Engineer: The target is the aminotransferase class I/II-fold pyridoxal phosphate-dependent enzyme from Clostridium innocuum.

Target sequence: MDGGEGLAEGFEPLHQCQQKTAQHYLKTQLPELHAVESQATYLLWIDCHVLHPFVDQFCDFLHKEHGLLVSKGSAYGKSGEDFIRINIACPNALMRTGLKRLSKGYRAFTKQFSECR

Starting nanobody, numbered sequentially: EVQLVESGGGLVQPGGSLRLSCAASGYSISDLIPGWYRQAPGKGREFVAAITWTGLTSYADSVKGRFTISRDNSKNTVYLQMNSLRAEDTAVYYCAARFLLAGRFDYWGQGTQVTVSS

Co-folded model of the target and the binder:
């Protein structure tokens, strides 16, 4: 029976825990995109500079083809044009589904960059 | 070595049109993402347009609806059709290219001057 020191892991606010889960997923499953921690822990900012200058088009593609709605960083000025923002104030299972759609959508979108499918 | 050579720049009146060409050599544009940037005097280089292999385009907001990027892979050439030109479009226009997923444009032409003046 385990006990003791593990209590700290279970008591982080939900948004901080989901931030860490999302960052781990990106590092392991989608390392080309980089999560940026923010003061608003219910928002996940993702650096998509590898897709420059097609990040807005990537957002539209995710919505239309993979059912994932993300915020375009370009709406927040020129400095945000290569970023997207995801609201993670949702149940953990729904967040994981969104991250899987992001990963699949990224792989499908980048096929548009080359003559191979 | 990738070489990019622009042509088609010049002096034009406001409301006029120009078509820029960028001939690539040393590498096929089918293996690159080509684009156009511009630099007005005293300003930094500004994104104008880019196009993928499949024909997906991206434009700066300042040129949407007036400029059209296109590619002719058989001629290894990229074009920028510029319509309804304005004084603020005056700049040196650079053809640029990046490798697919590199995340930045690494190859640049020498530039061609576009001057919009009455």
């Amino acid at each position: 029976m385990d006990g003791g020191e593990g209590l700290a892991e279970g008591f982080e606010p939900l948004h901080q825990c989901q931030q860490k889960t999302a960052q781990h997923y990106l590092k392991t499953q989608l390392p080309e995109l980089h999560a940026v921690e923010s003061q608003a822990t219910y928002l996940l900012w993702i650096d998509c500079h590898v897709l420059h200058p097609f990040v807005d088009q990537f957002c539209d593609f995710l919505h239309k083809e993979h059912g994932l709605l993300v915020s375009k960083g370009s709406a927040y000025g020129k400095s945000g044009e290569d970023f997207i923002r995801i609201n993670i104030a949702c149940p953990n299972a729904l967040m994981r589904t969104g991250l899987k759609r992001l990963s699949k959508g990224y792989r499908a979108f980048t096929k548009q960059f080359s003559e191979c499918r | 070595e990738v070489q990019l050579v622009e042509s088609g720049g010049g002096l034009v009146q406001p409301g006029g049109s120009l078509r820029l060409s960028c001939a690539a050599s040393g590498y096929s544009i089918s293996d690159l993402i080509p684009g156009w940037y511009r630099q007005a005097p005293g300003k930094g280089r500004e994104f104008v347009a880019a196009i993928t292999w499949t024909g997906l385009t991206s434009y700066a907001d300042s040129v949407k609806g007036r400029f059209t990027i296109s590619r002719d892979n058989s001629k290894n050439t990229v074009y920028l059709q510029m319509n309804s030109l304005r004084a603020e479009d005056t700049a040196v226009y650079y053809c640029a290219a990046r490798f697919l997923l590199a995340g930045r444009f690494d190859y640049w032409g020498q530039g061609t001057q576009v001057t919009v003046s009455s």

Analyst: All structures and effects on binding here are computed predictions, not measurements.

Engineer: The first candidate gives the nanobody phenylalanine in place of Leu56, threonine in place of Ser58 and serine in place of Gly103. What does that do to binding?

Analyst: It greatly impairs predicted binding, leaving no reliable pose. In the starting CDR2, Leu56 rests against target Phe54, Gln57 and Phe109, and Ser58 hydrogen-bonds to the backbone of target Pro53. Gly103 in CDR3 grazes the target. Each replacement adds bulk, so crowding is plausible.

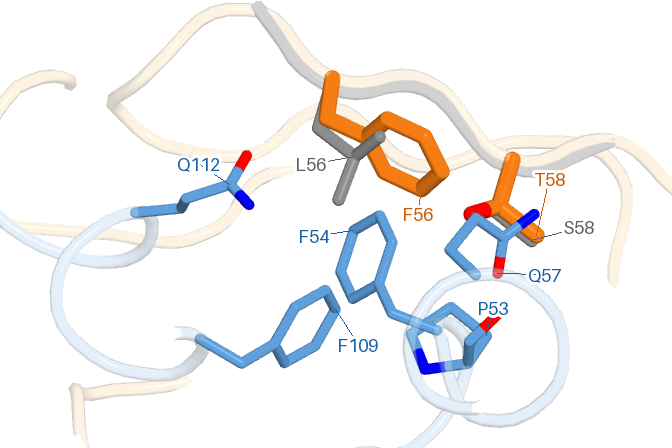
Phe56 and Thr58 overlaid on the starting pose near target Pro53, Phe54 and Gln57, with old side chains gray, new ones orange and target residues blue. Each close-up shows one of several predicted models, with close polar atoms joined by dashes; some don't hold up in repeat predictions, and the text doesn't count them.

Engineer: Do serine in place of Thr52 and threonine in place of Leu100 tighten or loosen the complex?

Analyst: They loosen the modelled complex, and its pose becomes uncertain. Thr52 in CDR2 and Leu100 in CDR3 both lie against target Phe113 in the starting design. Both edits remove nonpolar surface, and either could be responsible.

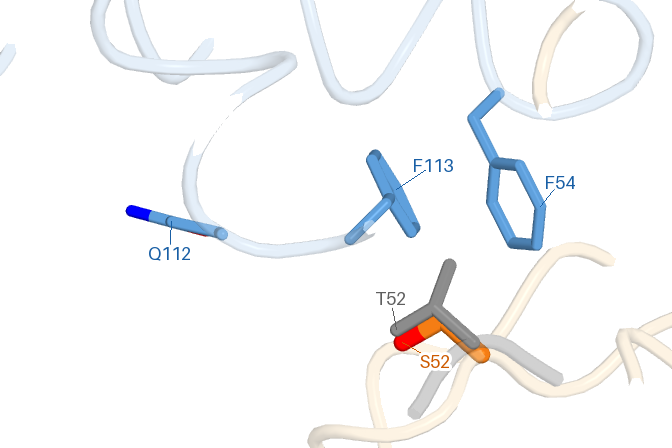
Serine in place of Thr52, with target Phe54, Gln112 and Phe113.

Engineer: What's the outcome of tyrosine in place of Leu56 with threonine in place of Ser58?

Analyst: A large predicted reduction, with no dependable pose. An aromatic ring at 56 plus a branched residue at 58 may fit poorly around target Phe54, even with Gly103 intact.

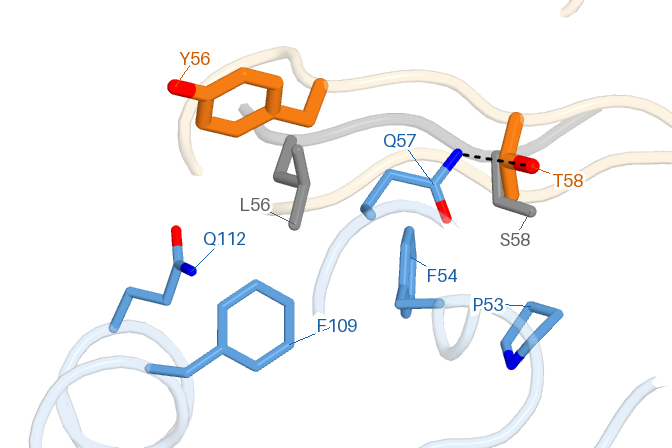
Tyr56 and Thr58 near target Pro53, Phe54 and Gln57.

Engineer: Would aspartate in place of Ala50, arginine in place of Trp53 and asparagine in place of Phe105 make the binder worse or better?

Analyst: Much worse, by prediction, and its placement is unresolved. Ala50 and Phe105 originally touch target Pro53, while Trp53 lies against target Ser114 and Glu115. Burying a charge at 50 or removing the ring at 105 could each be costly.

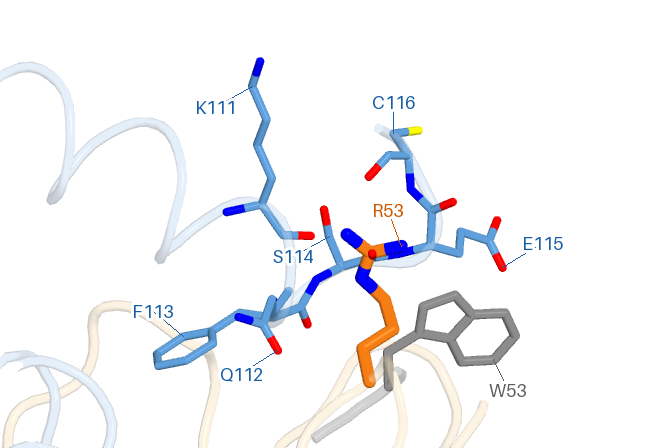
Arg53 overlaid on the starting pose near target Ser114 and Glu115.

Engineer: Explain the effect of phenylalanine in place of Thr52, lysine in place of Ser58 and tyrosine in place of Phe105.

Analyst: Predicted binding suffers badly, and no convincing pose emerges. Thr52 and Ser58 are small residues against target Phe54, so long or bulky substitutes may not fit. Tyr105 also adds a hydroxyl to the ring that meets target Pro53.

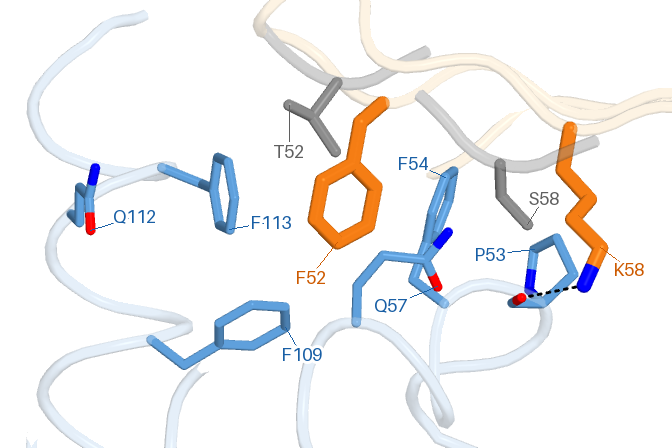
Phe52 and Lys58 near target Pro53, Phe54 and Phe113.

Engineer: What happens to the complex with arginine in place of Asp31, arginine in place of Trp53 and lysine in place of Phe99?

Analyst: It tightens in the model, and this becomes the current lead. Asp31 in CDR1 has no stable contact, whereas Arg31 forms a salt bridge with target Glu115. Arg53 trades tryptophan's packing for a hydrogen bond to the target Ser114 backbone, and Lys99 only brushes target Phe113. Positive charge probably suits this acidic spot, though Thr52 loses its bond to the target Gln112 backbone.

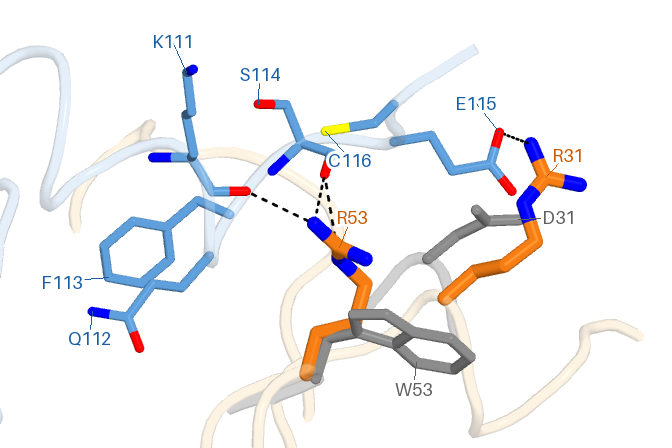
Arg31 and Arg53 near target Ser114 and Glu115.

Engineer: What results from valine in place of Leu56, glycine in place of Arg98 and valine in place of Phe105?

Analyst: A predicted reduction. Shorter Val56 exchanges target Phe109 for Gln112. In CDR3, Gly98 gives up arginine's hydrogen bonds to the backbone of target Val50 and His52, and Val105 no longer reaches target Pro53.

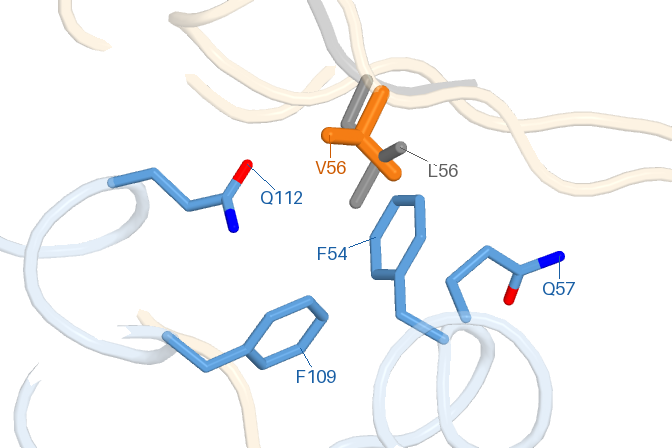
Val56 with target Gln57, Phe109 and Gln112.

Engineer: Would phenylalanine in place of Arg53, leucine in place of Ser58 and methionine in place of Leu101 hurt or help?

Analyst: They are expected to hurt badly, with no trustworthy pose. The new side chains at 53 and 58 cannot make the lead's hydrogen bonds to the target backbone. Met101 also reshapes a contact with target Thr110 and Phe113.

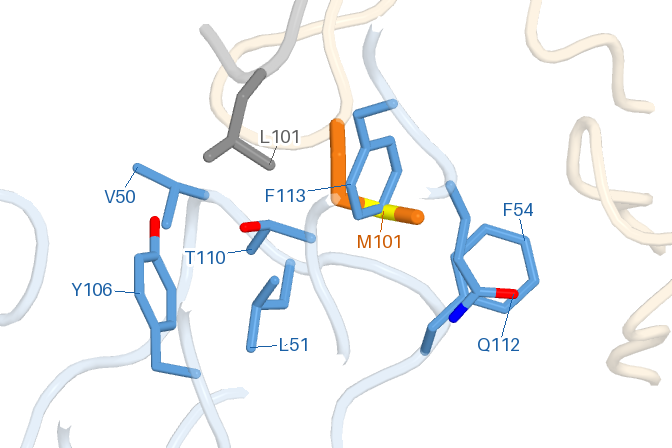
Met101 overlaid on the lead's pose near target Thr110 and Phe113.

Engineer: What do leucine in place of Pro34 and lysine in place of Arg53 do?

Analyst: They enhance predicted binding, and both carry forward. Lys53 keeps the positive charge and the backbone bond to target Ser114, and now also nestles against that residue. Position 34 in CDR1 has no lasting target contact either way, so any contribution is probably indirect.

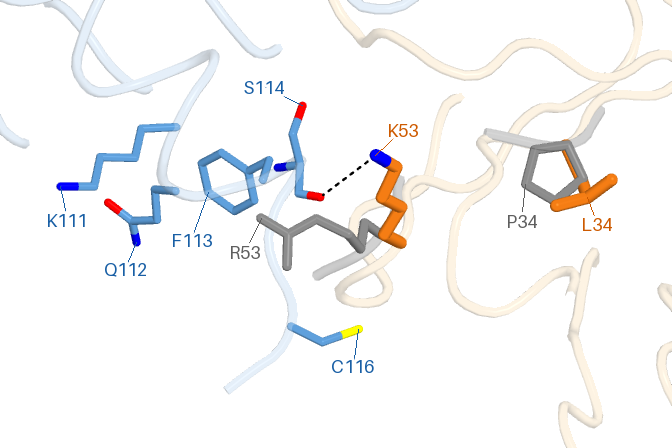
Lys53 and Leu34, with target Phe113 and Ser114.

Engineer: Is the complex tighter or looser with isoleucine in place of Arg98 and proline in place of Gly103?

Analyst: Far looser, as modelled. Ile98 loses the bond to the target His52 backbone. The lead's Gly103 bonds backbone to backbone with target Val50, and Pro103 does not, perhaps because proline lacks an amide hydrogen and constrains the loop.

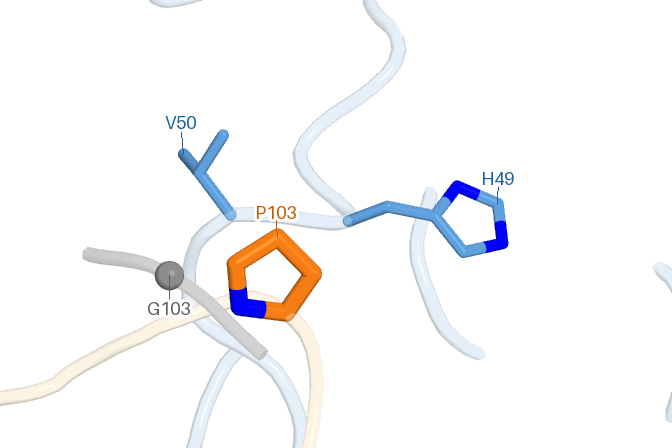
Pro103 beside target His49 and Val50.

Engineer: What's the outcome of serine in place of Thr52, threonine in place of Arg98 and arginine in place of Ala102?

Analyst: A predicted improvement, making this the current lead. Ser52 still touches target Phe54 and Phe113, but Thr98 drops the bond to target His52, and Arg102 only skims target Val50, where alanine packs. The gain may arise elsewhere: nanobody Ile33 and Lys53 engage target Phe113, and Thr54 hydrogen-bonds to target Gln112. Arg98 evidently isn't essential, and serine at 52 is tolerated in this setting.

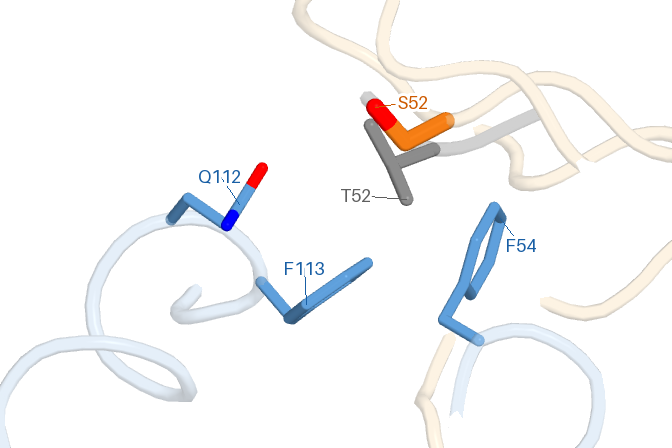
Ser52 with target Phe54, Gln112 and Phe113.

Engineer: Would valine in place of Ile33, methionine in place of Arg102 and threonine in place of Phe105 be worse or better?

Analyst: Much worse, the prediction says. Val33 preserves the CDR1 contacts with target Phe54 and Phe113. However, Met102 and Thr105 disengage, and Gly103 loses its bond to target Val50, suggesting that CDR3 needs an anchor on target Pro53.

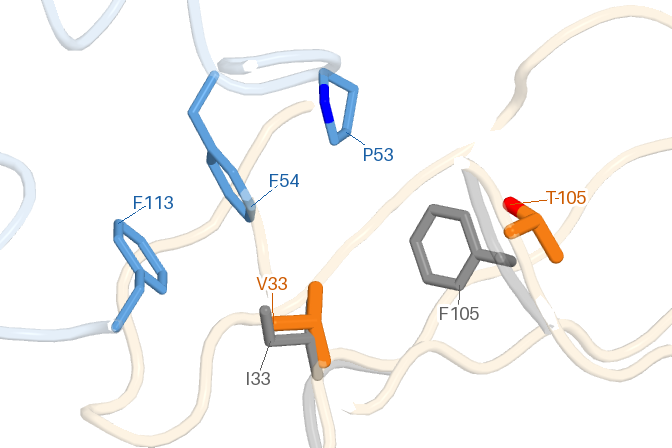
Val33 and Thr105 with target Pro53, Phe54 and Phe113.

Engineer: Explain what valine in place of Thr54, lysine in place of Ser58 and alanine in place of Gly103 do.

Analyst: They sharply impair predicted binding, and the pose is undetermined. Valine lacks the hydroxyl for bonding to target Gln112. Lysine displaces a compact partner of target Pro53 and Gln57, and alanine may strain the backbone beside target Val50.

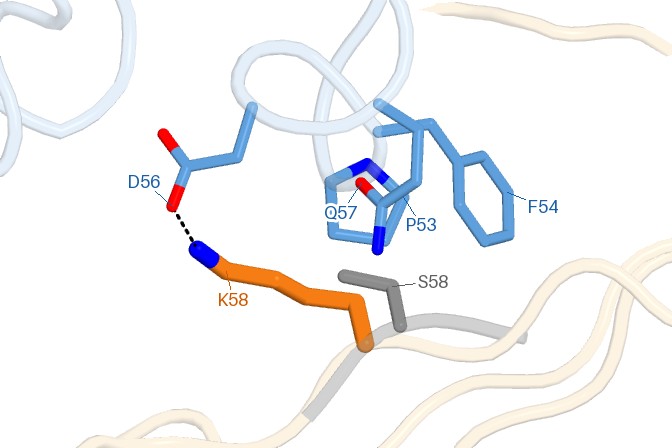
Lys58 near target Pro53, Phe54 and Gln57.

Engineer: Do leucine in place of Ile29, histidine in place of Ser52 and histidine in place of Phe105 tighten or loosen things?

Analyst: They greatly loosen the computed complex. Position 29 stays off the interface. Nanobody His52 gains a bond to the target Phe113 backbone, but Lys53 loses its own, and Thr54 releases target Gln112. The larger ring may displace its neighbours, while His105 scarcely reaches target Pro53.

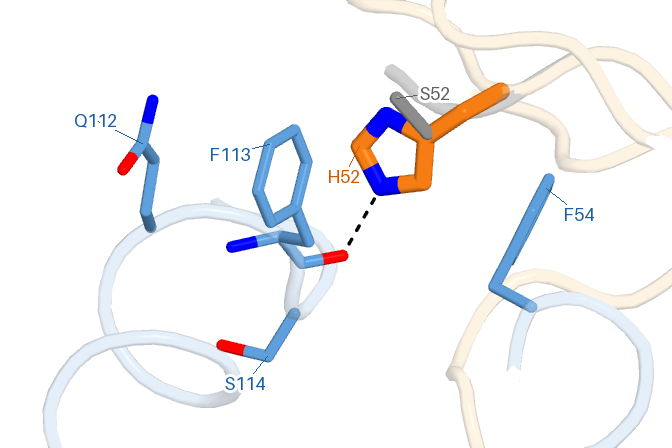
Nanobody His52 with target Phe54, Gln112 and Phe113.

Engineer: What comes of proline in place of Ile51, phenylalanine in place of Leu56 and glutamate in place of Gly103?

Analyst: A steep predicted reduction, without a credible pose. Ile51 hardly meets target Phe54, but proline could distort its strand. The other edits add bulk beside target Phe109 and Val50, so the cause is ambiguous.

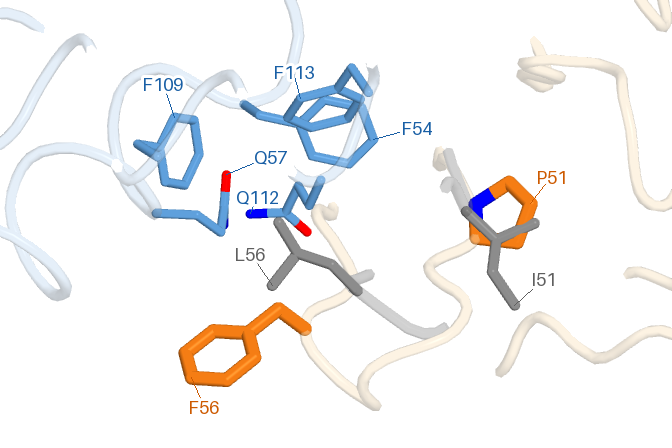
Pro51 and Phe56 overlaid on the lead's pose near target Phe54, Gln57 and Phe109.

Engineer: Would proline in place of Ile33, glutamine in place of Ile51 and asparagine in place of Ser58 be worse or better?

Analyst: Worse, in the model. Asn58 retains serine's hydrogen bonds to target Pro53 and Gln57, and position 51 remains marginal. Yet Pro33 and Asn58 both lose contact with target Phe54, and framework Glu46 loses its salt bridge to target Lys78. Keeping the bonds at 58 seems insufficient.

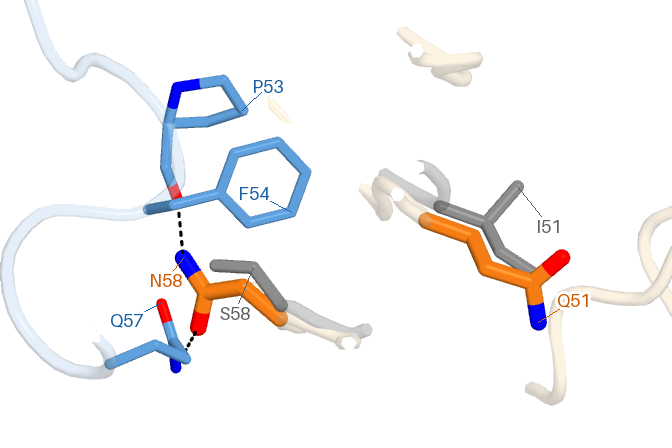
Asn58 and Gln51 with target Pro53, Phe54 and Gln57.

Engineer: How is binding affected by leucine in place of Ala50, tyrosine in place of Ser58 and leucine in place of Arg102?

Analyst: It is predicted to fall drastically, with no settled pose. Ala50 and Ser58 sit close against target Pro53 and Phe54, probably leaving little room for larger groups. Arg102 has little contact to lose.

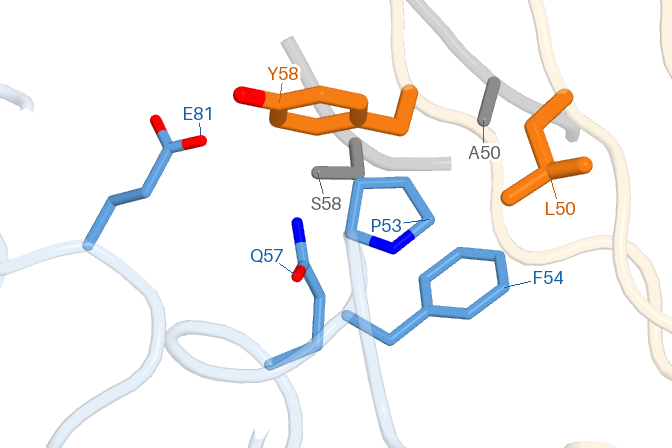
Leu50 and Tyr58 near target Pro53 and Phe54.

Engineer: Do valine in place of Ile51, methionine in place of Leu56 and asparagine in place of Leu101 tighten or loosen the complex?

Analyst: They loosen the predicted complex. Positions 51 and 56 keep their partners. Asn101 bonds to the target Leu51 backbone and still touches target Phe113, but abandons leucine's packing with target Leu51 and Phe54. This patch likely prefers a hydrophobic side chain.

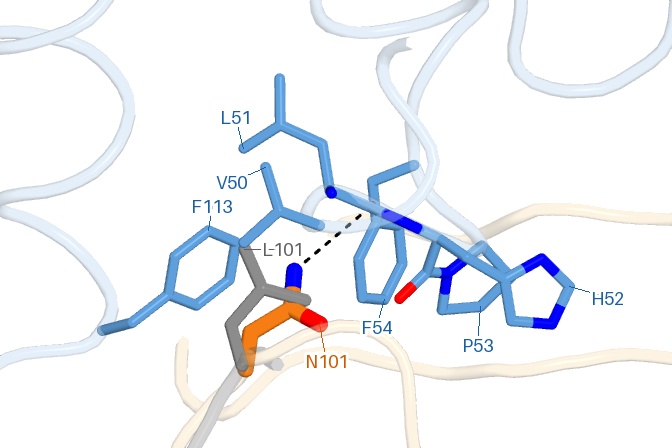
Asn101 with target Leu51, Phe54 and Phe113.

Engineer: What's the outcome of asparagine in place of Lys53, tyrosine in place of Thr57 and arginine in place of Lys99?

Analyst: No meaningful predicted shift, so the current lead stays. Asn53 maintains the bond to the target Phe113 backbone, suggesting that charge is optional there. Tyr57 adds a bond from its backbone to target Gln57, while Arg99 sheds only a faint contact with target Glu115.

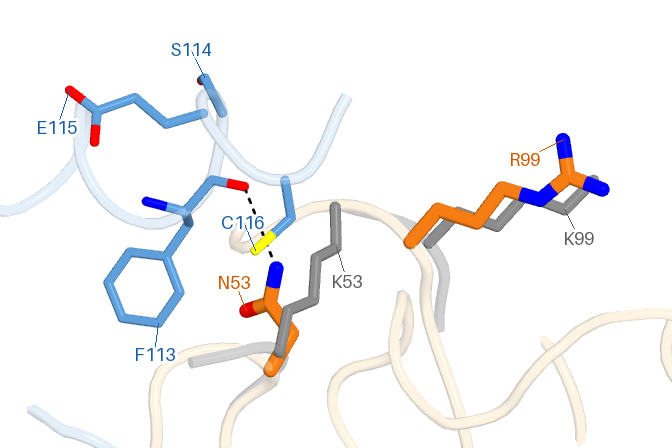
Asn53 and Arg99 with target Phe113 and Glu115.

Engineer: Which design is best overall?

Analyst: The one carrying Arg31, Leu34, Ser52, Lys53, Thr98, Lys99 and Arg102. It is predicted to bind far better than the start, with a confidently modelled interface.

Its sequence: EVQLVESGGGLVQPGGSLRLSCAASGYSISRLILGWYRQAPGKGREFVAAISKTGLTSYADSVKGRFTISRDNSKNTVYLQMNSLRAEDTAVYYCAATKLLRGRFDYWGQGTQVTVSS

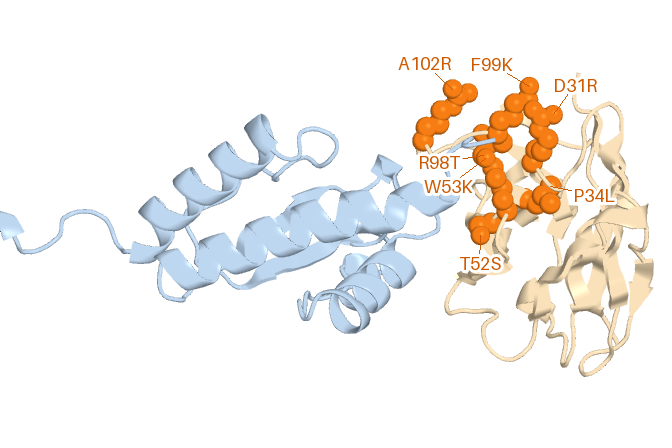
The final complex, with the target pale blue, the nanobody pale orange and changed side chains as orange spheres.

Engineer: What does this target want from a binder?

Analyst: The predictions favor close nonpolar cover of target Pro53, Phe54 and Phe113. On the nanobody, that means aliphatic Ile33, Leu56 and Leu101, aromatic Phe47 and Phe105, and small residues at 50 and 52.

Around that core, they favor Ser58 bonding to target Pro53 and Gln57, Thr54 to target Gln112, a hydrogen-bond donor at 53 for the target backbone, and Gly103 against target Val50. Framework Tyr37 and Glu46 pair with target His52 and Lys78. Positive charge near target Glu115 may help, although the Arg31 salt bridge is not among the final contacts.

Because the edits come in groups, individual blame is uncertain, but the predictions argue against enlarging 50 or 58, rings at 52 or 56, polarity at 101, and replacing Gly103 or Phe105.